# Reshaping a nanobody against a bacterial acylphosphatase

The target is an acylphosphatase from Desulfovibrionaceae, a small enzyme that hydrolyses acyl phosphates. The nanobody is modelled on a site where a helix lies alongside a β-strand.

Target sequence: MTKSFHCVVTGKVKGGNFQSWVMDTATNMGLTGWVRYLSDDKAEILLQGEMAQAMRFKRKMRDEAPLPEVQDIEHEIIEHDKSYDGFEMRG

Starting nanobody: QLQLVESGGGLVQPGGSLRLSCEASGSISPPHLMAWYRQAPGKQRELVAWITLRGITGYADSVKGRFTISRDNAKNTVYLQMNSLRPEDTAIYYCAAQESPYSIEFDHWGKGTPVTVSS

Co-folded model of the target and the binder:
């Protein structure tokens, strides 16, 4: 069982370089996982790595992400069987 | 307003055990995430253990196998059982909480309970 930091970002998530920014930022912080769009106003991010780094990533996303508007960032810690060795943009 | 009160710290010999408690009050819902941090003199505060509402737990590598975090929902209390204590575990231990899944940081902190492990 692997622990993951599951985030849902609500706001204007399309129309910028958001997924690229997420991938670059997570990778630079030693986090693996993926990002995808759920809709024009929601994105889903799954992070694996150190808890302290996942929390720092959430702060960095609030403060620096290239989004026109961020309304909310929701997170939950989950356990599952999947382990990721890199970070992937899933569109 | 959510308030956190720690207890159970003290002086103990190496190899001994202590059980810390953190009672949460002033909220109608249990906190989303509870954690124990510690801070030794001259060092930065570090995450020791954490527990979610669903009972998912995690530990710093330095304490894995020796410390156990648990919760009692009826008492709204989180515990840290510390076994096989070492002088390096000497610190002030802080209880911390994220009240909601939208919290960016641990936004509620107790005042801390000191733990001293004599060498």

The target's helix presents M51, M55 and the basic K58, R59 and R62. Its strand runs from D72 to E79, mixing acidic residues with H75 and isoleucines, and K3 lies nearby. Numbering is sequential along each chain, with no antibody scheme.

All structures and binding outcomes here are computed, and none comes from an experiment. Each candidate makes replacements in the baseline, the best nanobody so far.

## 1. W50F

W50, in CDR2, rests against target K3, M51 and I77. With W50F, the binder is expected to bind less tightly. Phenylalanine keeps M51 and I77 but loses K3, so the smaller ring probably covers this patch less well.

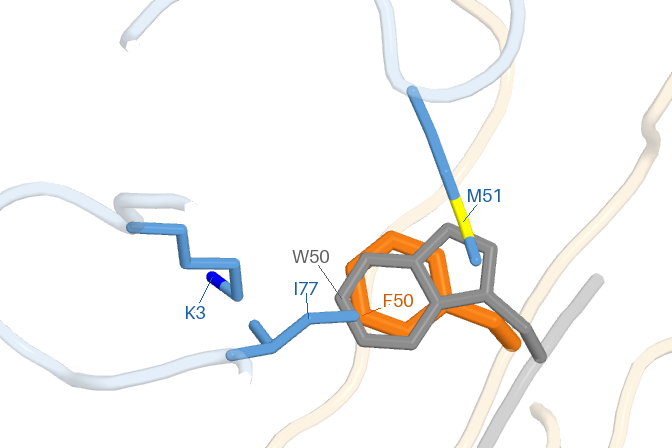
W50F beside target K3, M51 and I77, with the old side chain gray, the new one orange and target residues blue. Only one of the repeated predictions is pictured each time, with dashes for its possible hydrogen bonds; the text follows the consensus of the predictions, so the two can differ.

## 2. T57I

T57, in CDR2, hydrogen-bonds to target K3 through its backbone. When binding is computed for T57I, the result is parity with the baseline, and threonine stays. The backbone bond survives, and the hydrophobic side chain seems to add nothing.

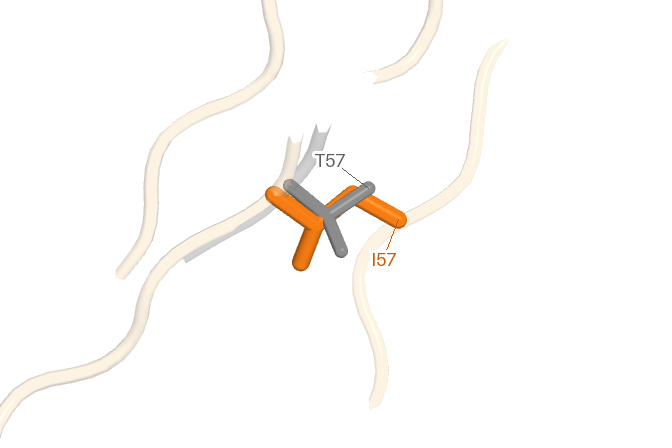
T57I, with no target residue near enough to draw.

## 3. S103W

The backbone of S103, in CDR3, hydrogen-bonds to target K58. Basically, S103W pushes predicted binding downward. The backbone now bonds to target H75 instead, and binder P101 loses its own bond to K58. The bulky indole probably shifts the loop, and a new salt bridge from binder E105 to target R62 does not compensate.

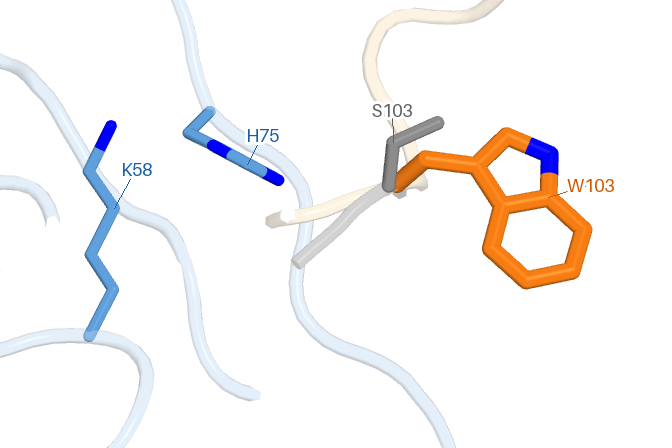
S103W with target K58 and H75.

## 4. L33F, R54G and I104L

L33 in CDR1 touches target I77, R54 in CDR2 pairs with target E76, and I104 in CDR3 lies against target K58, R59 and R62. Carrying L33F, R54G and I104L, the modelled complex appears far less stable than the baseline. No reliable placement emerges, so the contacts cannot say which replacement is responsible.

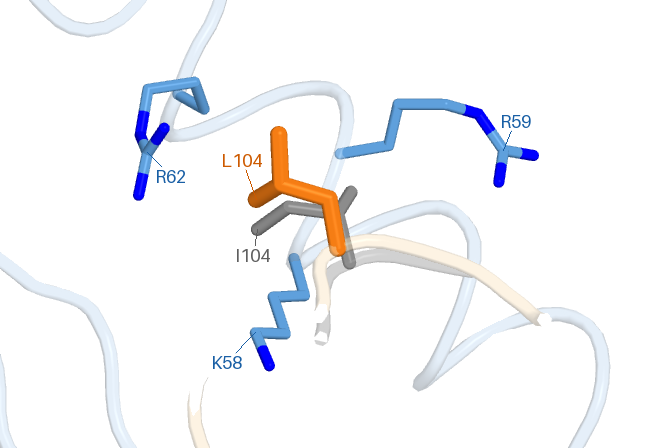
I104L with target K58, R59 and R62.

## 5. H32L, W50D and P101A

H32 in CDR1 and P101 in CDR3 both hydrogen-bond to target H75, while W50 covers target K3, M51 and I77. With H32L, W50D and P101A, the binder is expected to bind far less tightly. Its position becomes uncertain. Putting a carboxylate against a hydrophobic patch is one plausible cost, though it is not isolated here.

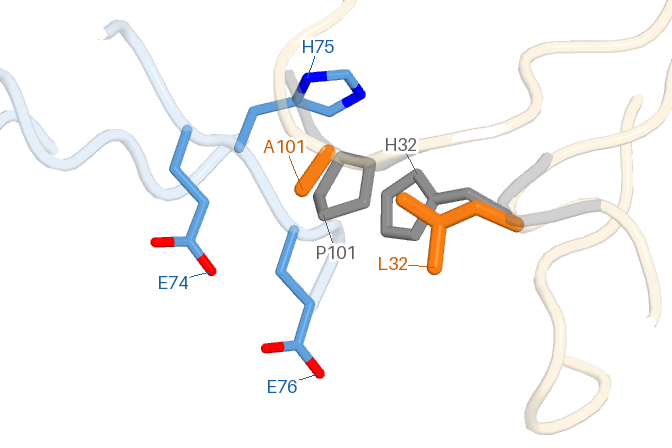
P101A and H32L laid onto the baseline pose, with target E74, H75 and E76.

## 6. L53I, P101S and Y102R

L53, in CDR2, has no consistent partner. In CDR3, P101 touches target E74, and Y102 lies over target D72 and E74. For L53I, P101S and Y102R together, predicted binding comes out level with the baseline, which is retained.

Serine preserves the backbone bonds to target K58 and H75 and hydrogen-bonds to E74, while arginine forms salt bridges with D72 and E74. These additions may be offset by the loss of proline's rigidity.

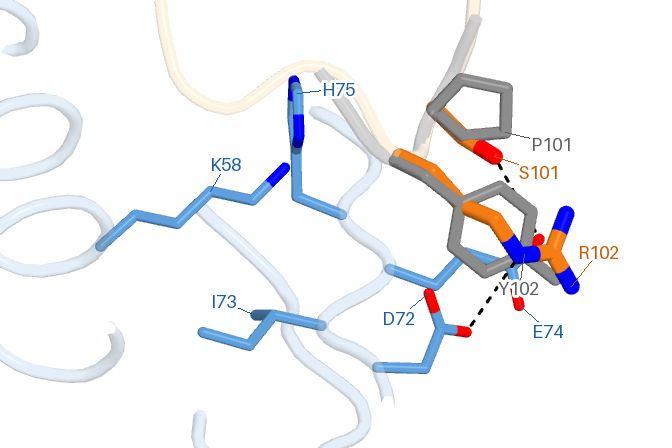
P101S and Y102R with target K58 and D72 to H75.

## 7. L33Y, I56F and I104L

L33 touches target I77, I56 in CDR2 nestles among target K3, I77, I78 and E79, and I104 meets the target's helix. Basically, L33Y, I56F and I104L push predicted binding sharply downward. The model gives no dependable arrangement. Two new rings near I77 may crowd the strand.

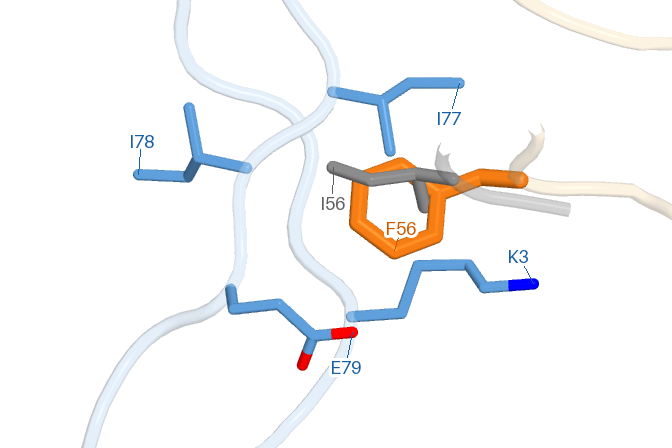
I56F with target K3, I77, I78 and E79.

## 8. I56Y and T57Y

Both of these CDR2 residues contact target K3, and I56 also meets target I77 to E79. Carrying I56Y and T57Y, the complex appears far less stable than the baseline in the prediction. The nanobody cannot be placed with confidence. A ring at position 56 is again a suspect, but again it has company.

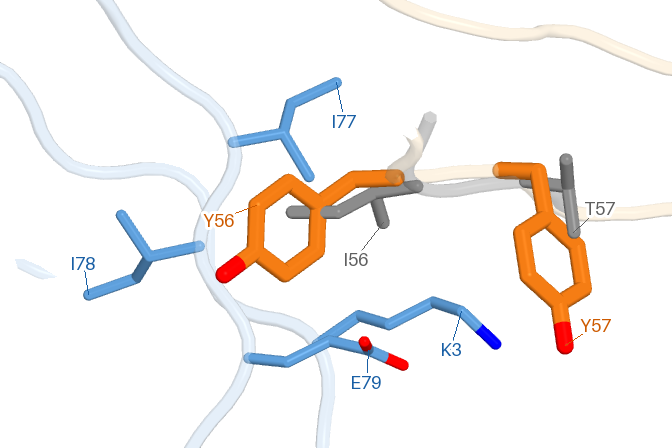
I56Y and T57Y laid onto the baseline pose, with target K3 and I77 to E79.

## 9. R54Y, T57W and S103D

R54 forms a salt bridge with target E76, and the backbones of T57 and S103 bond to target K3 and K58, respectively. With R54Y, T57W and S103D, the binder is expected to bind less tightly. The new residues only graze target E76, K3 and H75, in that order. Losing the polar links probably matters, though their shares cannot be separated.

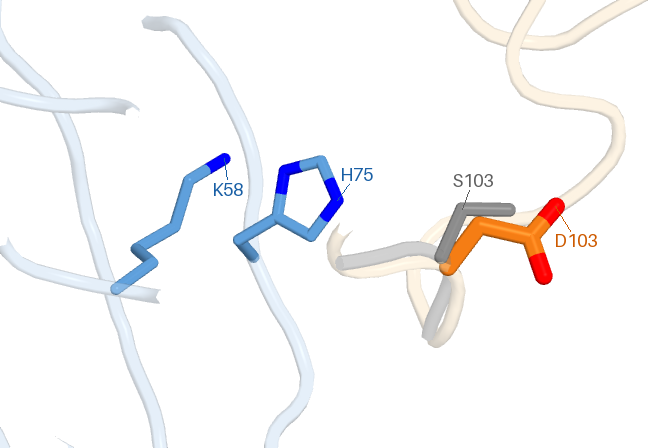
S103D with target K58 and H75.

## 10. I56F

Here I56, seated between target K3 and I77 to E79, is the only residue replaced. When binding is computed for I56F, the result is a large loss relative to the baseline. No trustworthy pose remains, suggesting that this niche fits a branched aliphatic chain but not a ring. That could be enough to explain candidate 7, and by analogy candidate 8.

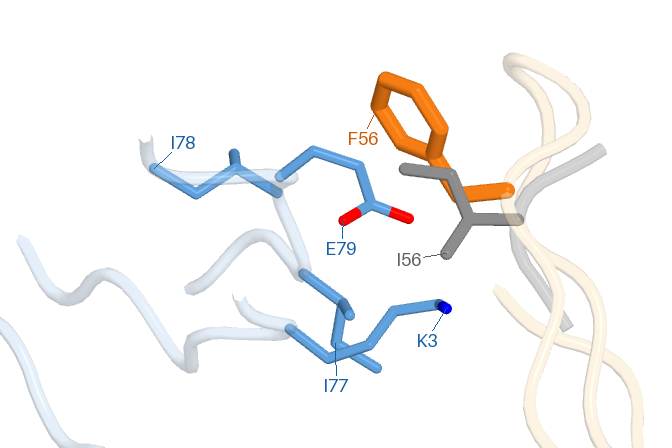
I56F among target K3, I77, I78 and E79.

## 11. T57D

T57 engages target K3 only through its backbone. Basically, T57D pushes predicted binding upward, and this candidate becomes the baseline.

Aspartate keeps the backbone bond and adds a salt bridge to K3, although binder I56 loses contact with target I77. Since isoleucine at position 57 made no difference, the negative charge is the likely benefit.

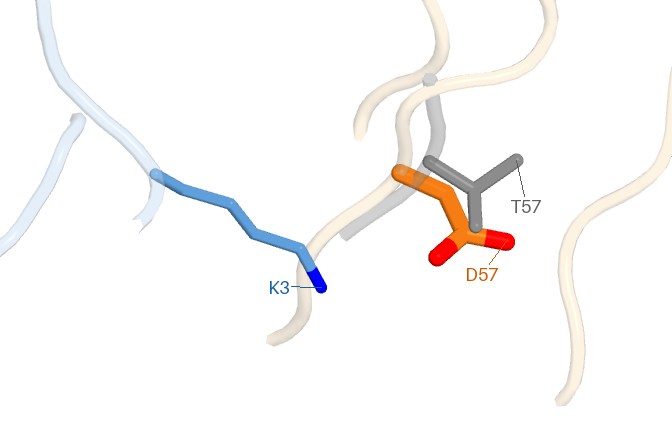
T57D with target K3.

## 12. T52W and P101Q

T52, in CDR2, sits against target I77, and the backbone of P101 bonds to target K58 and H75. Carrying T52W and P101Q, the modelled complex appears far less stable than the baseline. There is no reliable interface to inspect. Tryptophan may be too large for threonine's place, or glutamine may loosen CDR3.

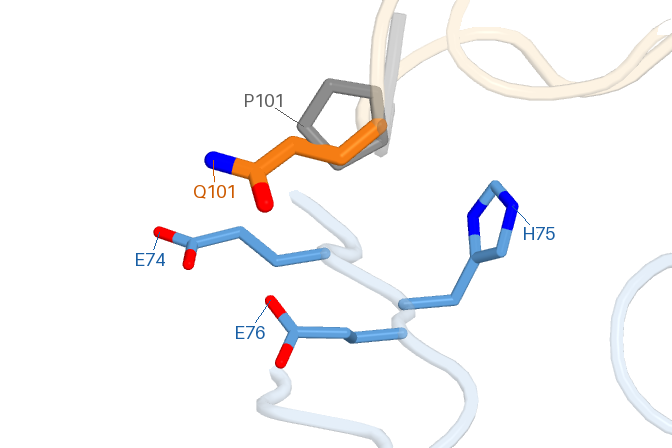
P101Q with target E74, H75 and E76.

## 13. Y102R and I104F

Y102 covers target D72 and E74, now also hydrogen-bonding to E74, and I104 leans on target K58, R59 and R62. With Y102R and I104F, the binder is expected to bind more tightly, and both join T57D in the baseline.

Arginine forms salt bridges with both acids. Phenylalanine keeps the helix contacts, reaches target I73 and gains a backbone hydrogen bond to R59. The long aliphatic stems of lysine and arginine can make a good bed for a ring. Y102R brought no net gain within candidate 6, which hints at a role for I104F, but neither is tested alone.

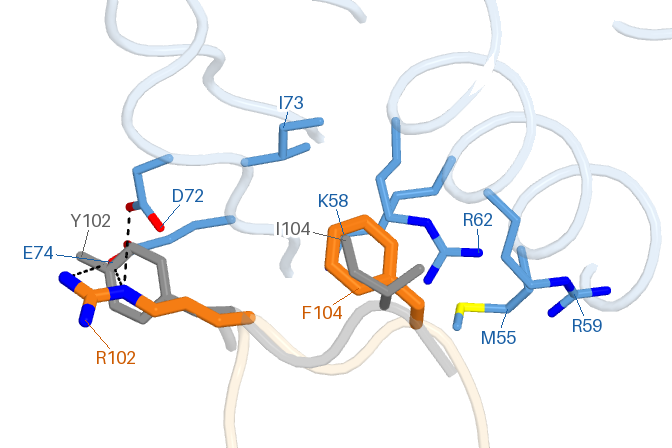
I104F and Y102R with target M55, K58, R59, R62 and D72 to E74.

## 14. P101V, R102K and F106L

In CDR3, P101 bonds through its backbone to target K58 and H75, R102 pairs with target D72 and E74, and F106 touches target M51. For P101V, R102K and F106L together, computed binding falls far below the baseline.

Valine keeps the backbone bonds and touches target E74 to E76, lysine bridges only to D72, and leucine finds no lasting contact. Binder H32 and L33 also lose their hold on target H75 and I77, suggesting that the altered CDR3 lifts CDR1 off the strand.

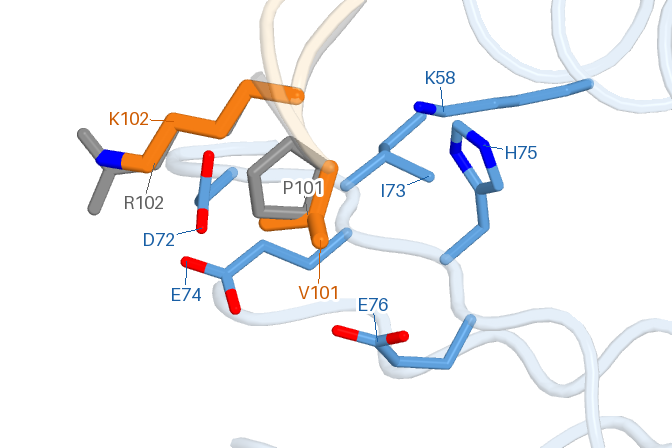
P101V and R102K with target K58 and D72 to E76.

## 15. W50F

W50 still covers target K3, M51 and I77, in a baseline that now has D57, R102 and F104. Carrying W50F, the predicted complex appears about as stable as the baseline, and tryptophan stays.

Phenylalanine this time keeps K3 along with M51 and I77, and also touches target M1. That may explain the difference from candidate 1: what a replacement costs can depend on the rest of the binder.

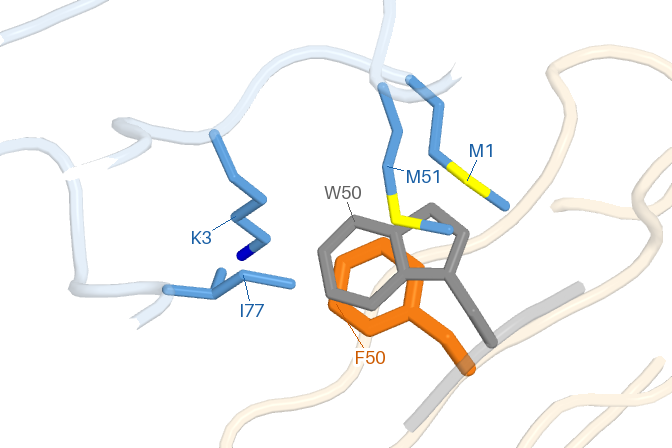
W50F with target M1, K3, M51 and I77.

## 16. T52F, I56Y and F104L

T52 and I56 both lie against target I77, while F104 spans the target's helix and I73. Basically, T52F, I56Y and F104L push predicted binding steeply downward.

The nanobody moves to another surface, with F52 on target P66 and L67, Y56 on target N17, W21 and P66, and L104 without a regular partner. The enlarged CDR2 probably no longer fits its original site.

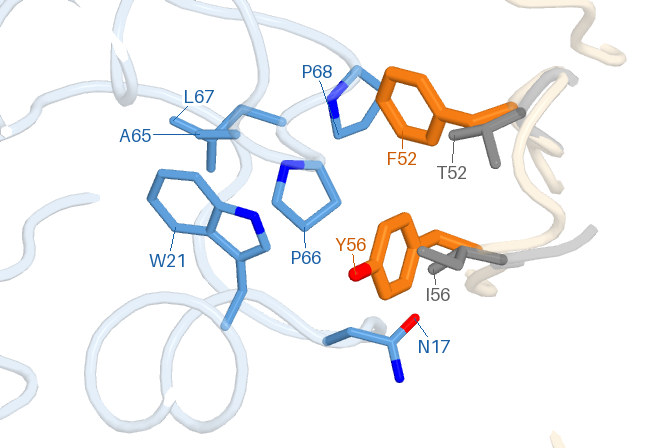
I56Y and T52F, with the baseline binder laid onto the candidate's pose, near target N17, W21 and A65 to P68.

## 17. G58D, Q98M and R102K

Binder G58, in CDR2, makes no consistent contact. In CDR3, Q98 touches target M55 and hydrogen-bonds to target H75, and R102 pairs with target D72 and E74. With G58D, Q98M and R102K, the binder is expected to bind more tightly, and all three are carried forward.

D58 touches target K3, placing more negative charge near that lysine. M98 gives up the bond to H75 but offers M55 a hydrophobic partner, while binder H32 gains a hydrogen bond to H75. K102 touches both acids and bridges only to D72. No single replacement can be credited.

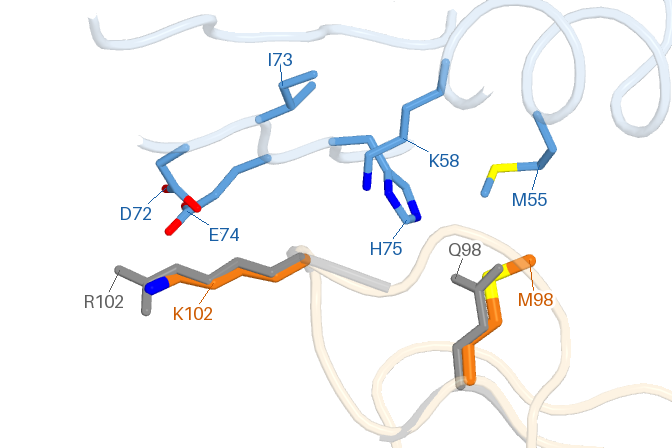
R102K and Q98M with target M55, K58 and D72 to H75.

## The resulting design

Candidate 17 is the best overall, carrying T57D, G58D, Q98M, Y102K and I104F relative to the start. It is predicted to bind far better than the starting nanobody, with a confidently modelled interface.

Its sequence: QLQLVESGGGLVQPGGSLRLSCEASGSISPPHLMAWYRQAPGKQRELVAWITLRGIDDYADSVKGRFTISRDNAKNTVYLQMNSLRPEDTAIYYCAAMESPKSFEFDHWGKGTPVTVSS

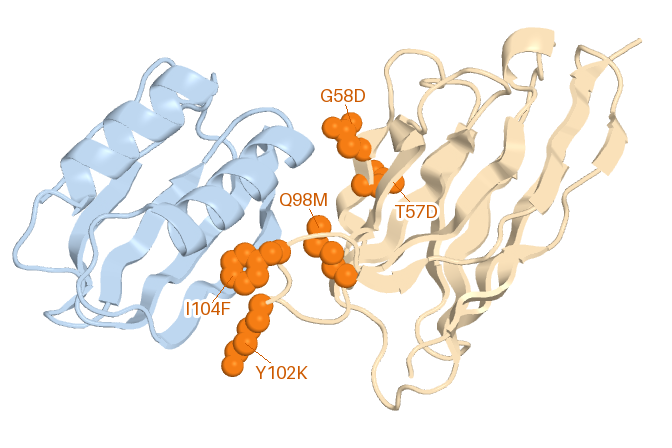
The whole final complex, with the target pale blue, the binder pale orange and side chains that differ from the start as orange spheres.

## What this target wants from a binder

Around target K3, M51 and I77, the predictions favor a closely fitted surface made of binder L33, W50, T52 and I56. Tryptophan is the safer choice at 50, since phenylalanine matches it in only one background. An acid is favored at binder 57, and perhaps 58, near target K3, although the D57 salt bridge is not seen in the final model.

In CDR3, they favor a basic residue at 102 facing target D72 and E74, phenylalanine at 104 between the helix and target I73, and methionine at 98 against target M55. Each of these preferences comes from combined replacements. They also favor preserving the backbone bonds from binder 101 and 103 to target K58 and from 101 to target H75, along with binder H32 on H75 and F106 on target M51.

The clearest thing the predictions disfavor is a ring at binder 56, followed by tryptophan at 103. Large aromatics at 33 and 52 also look risky, though they appear only in combinations.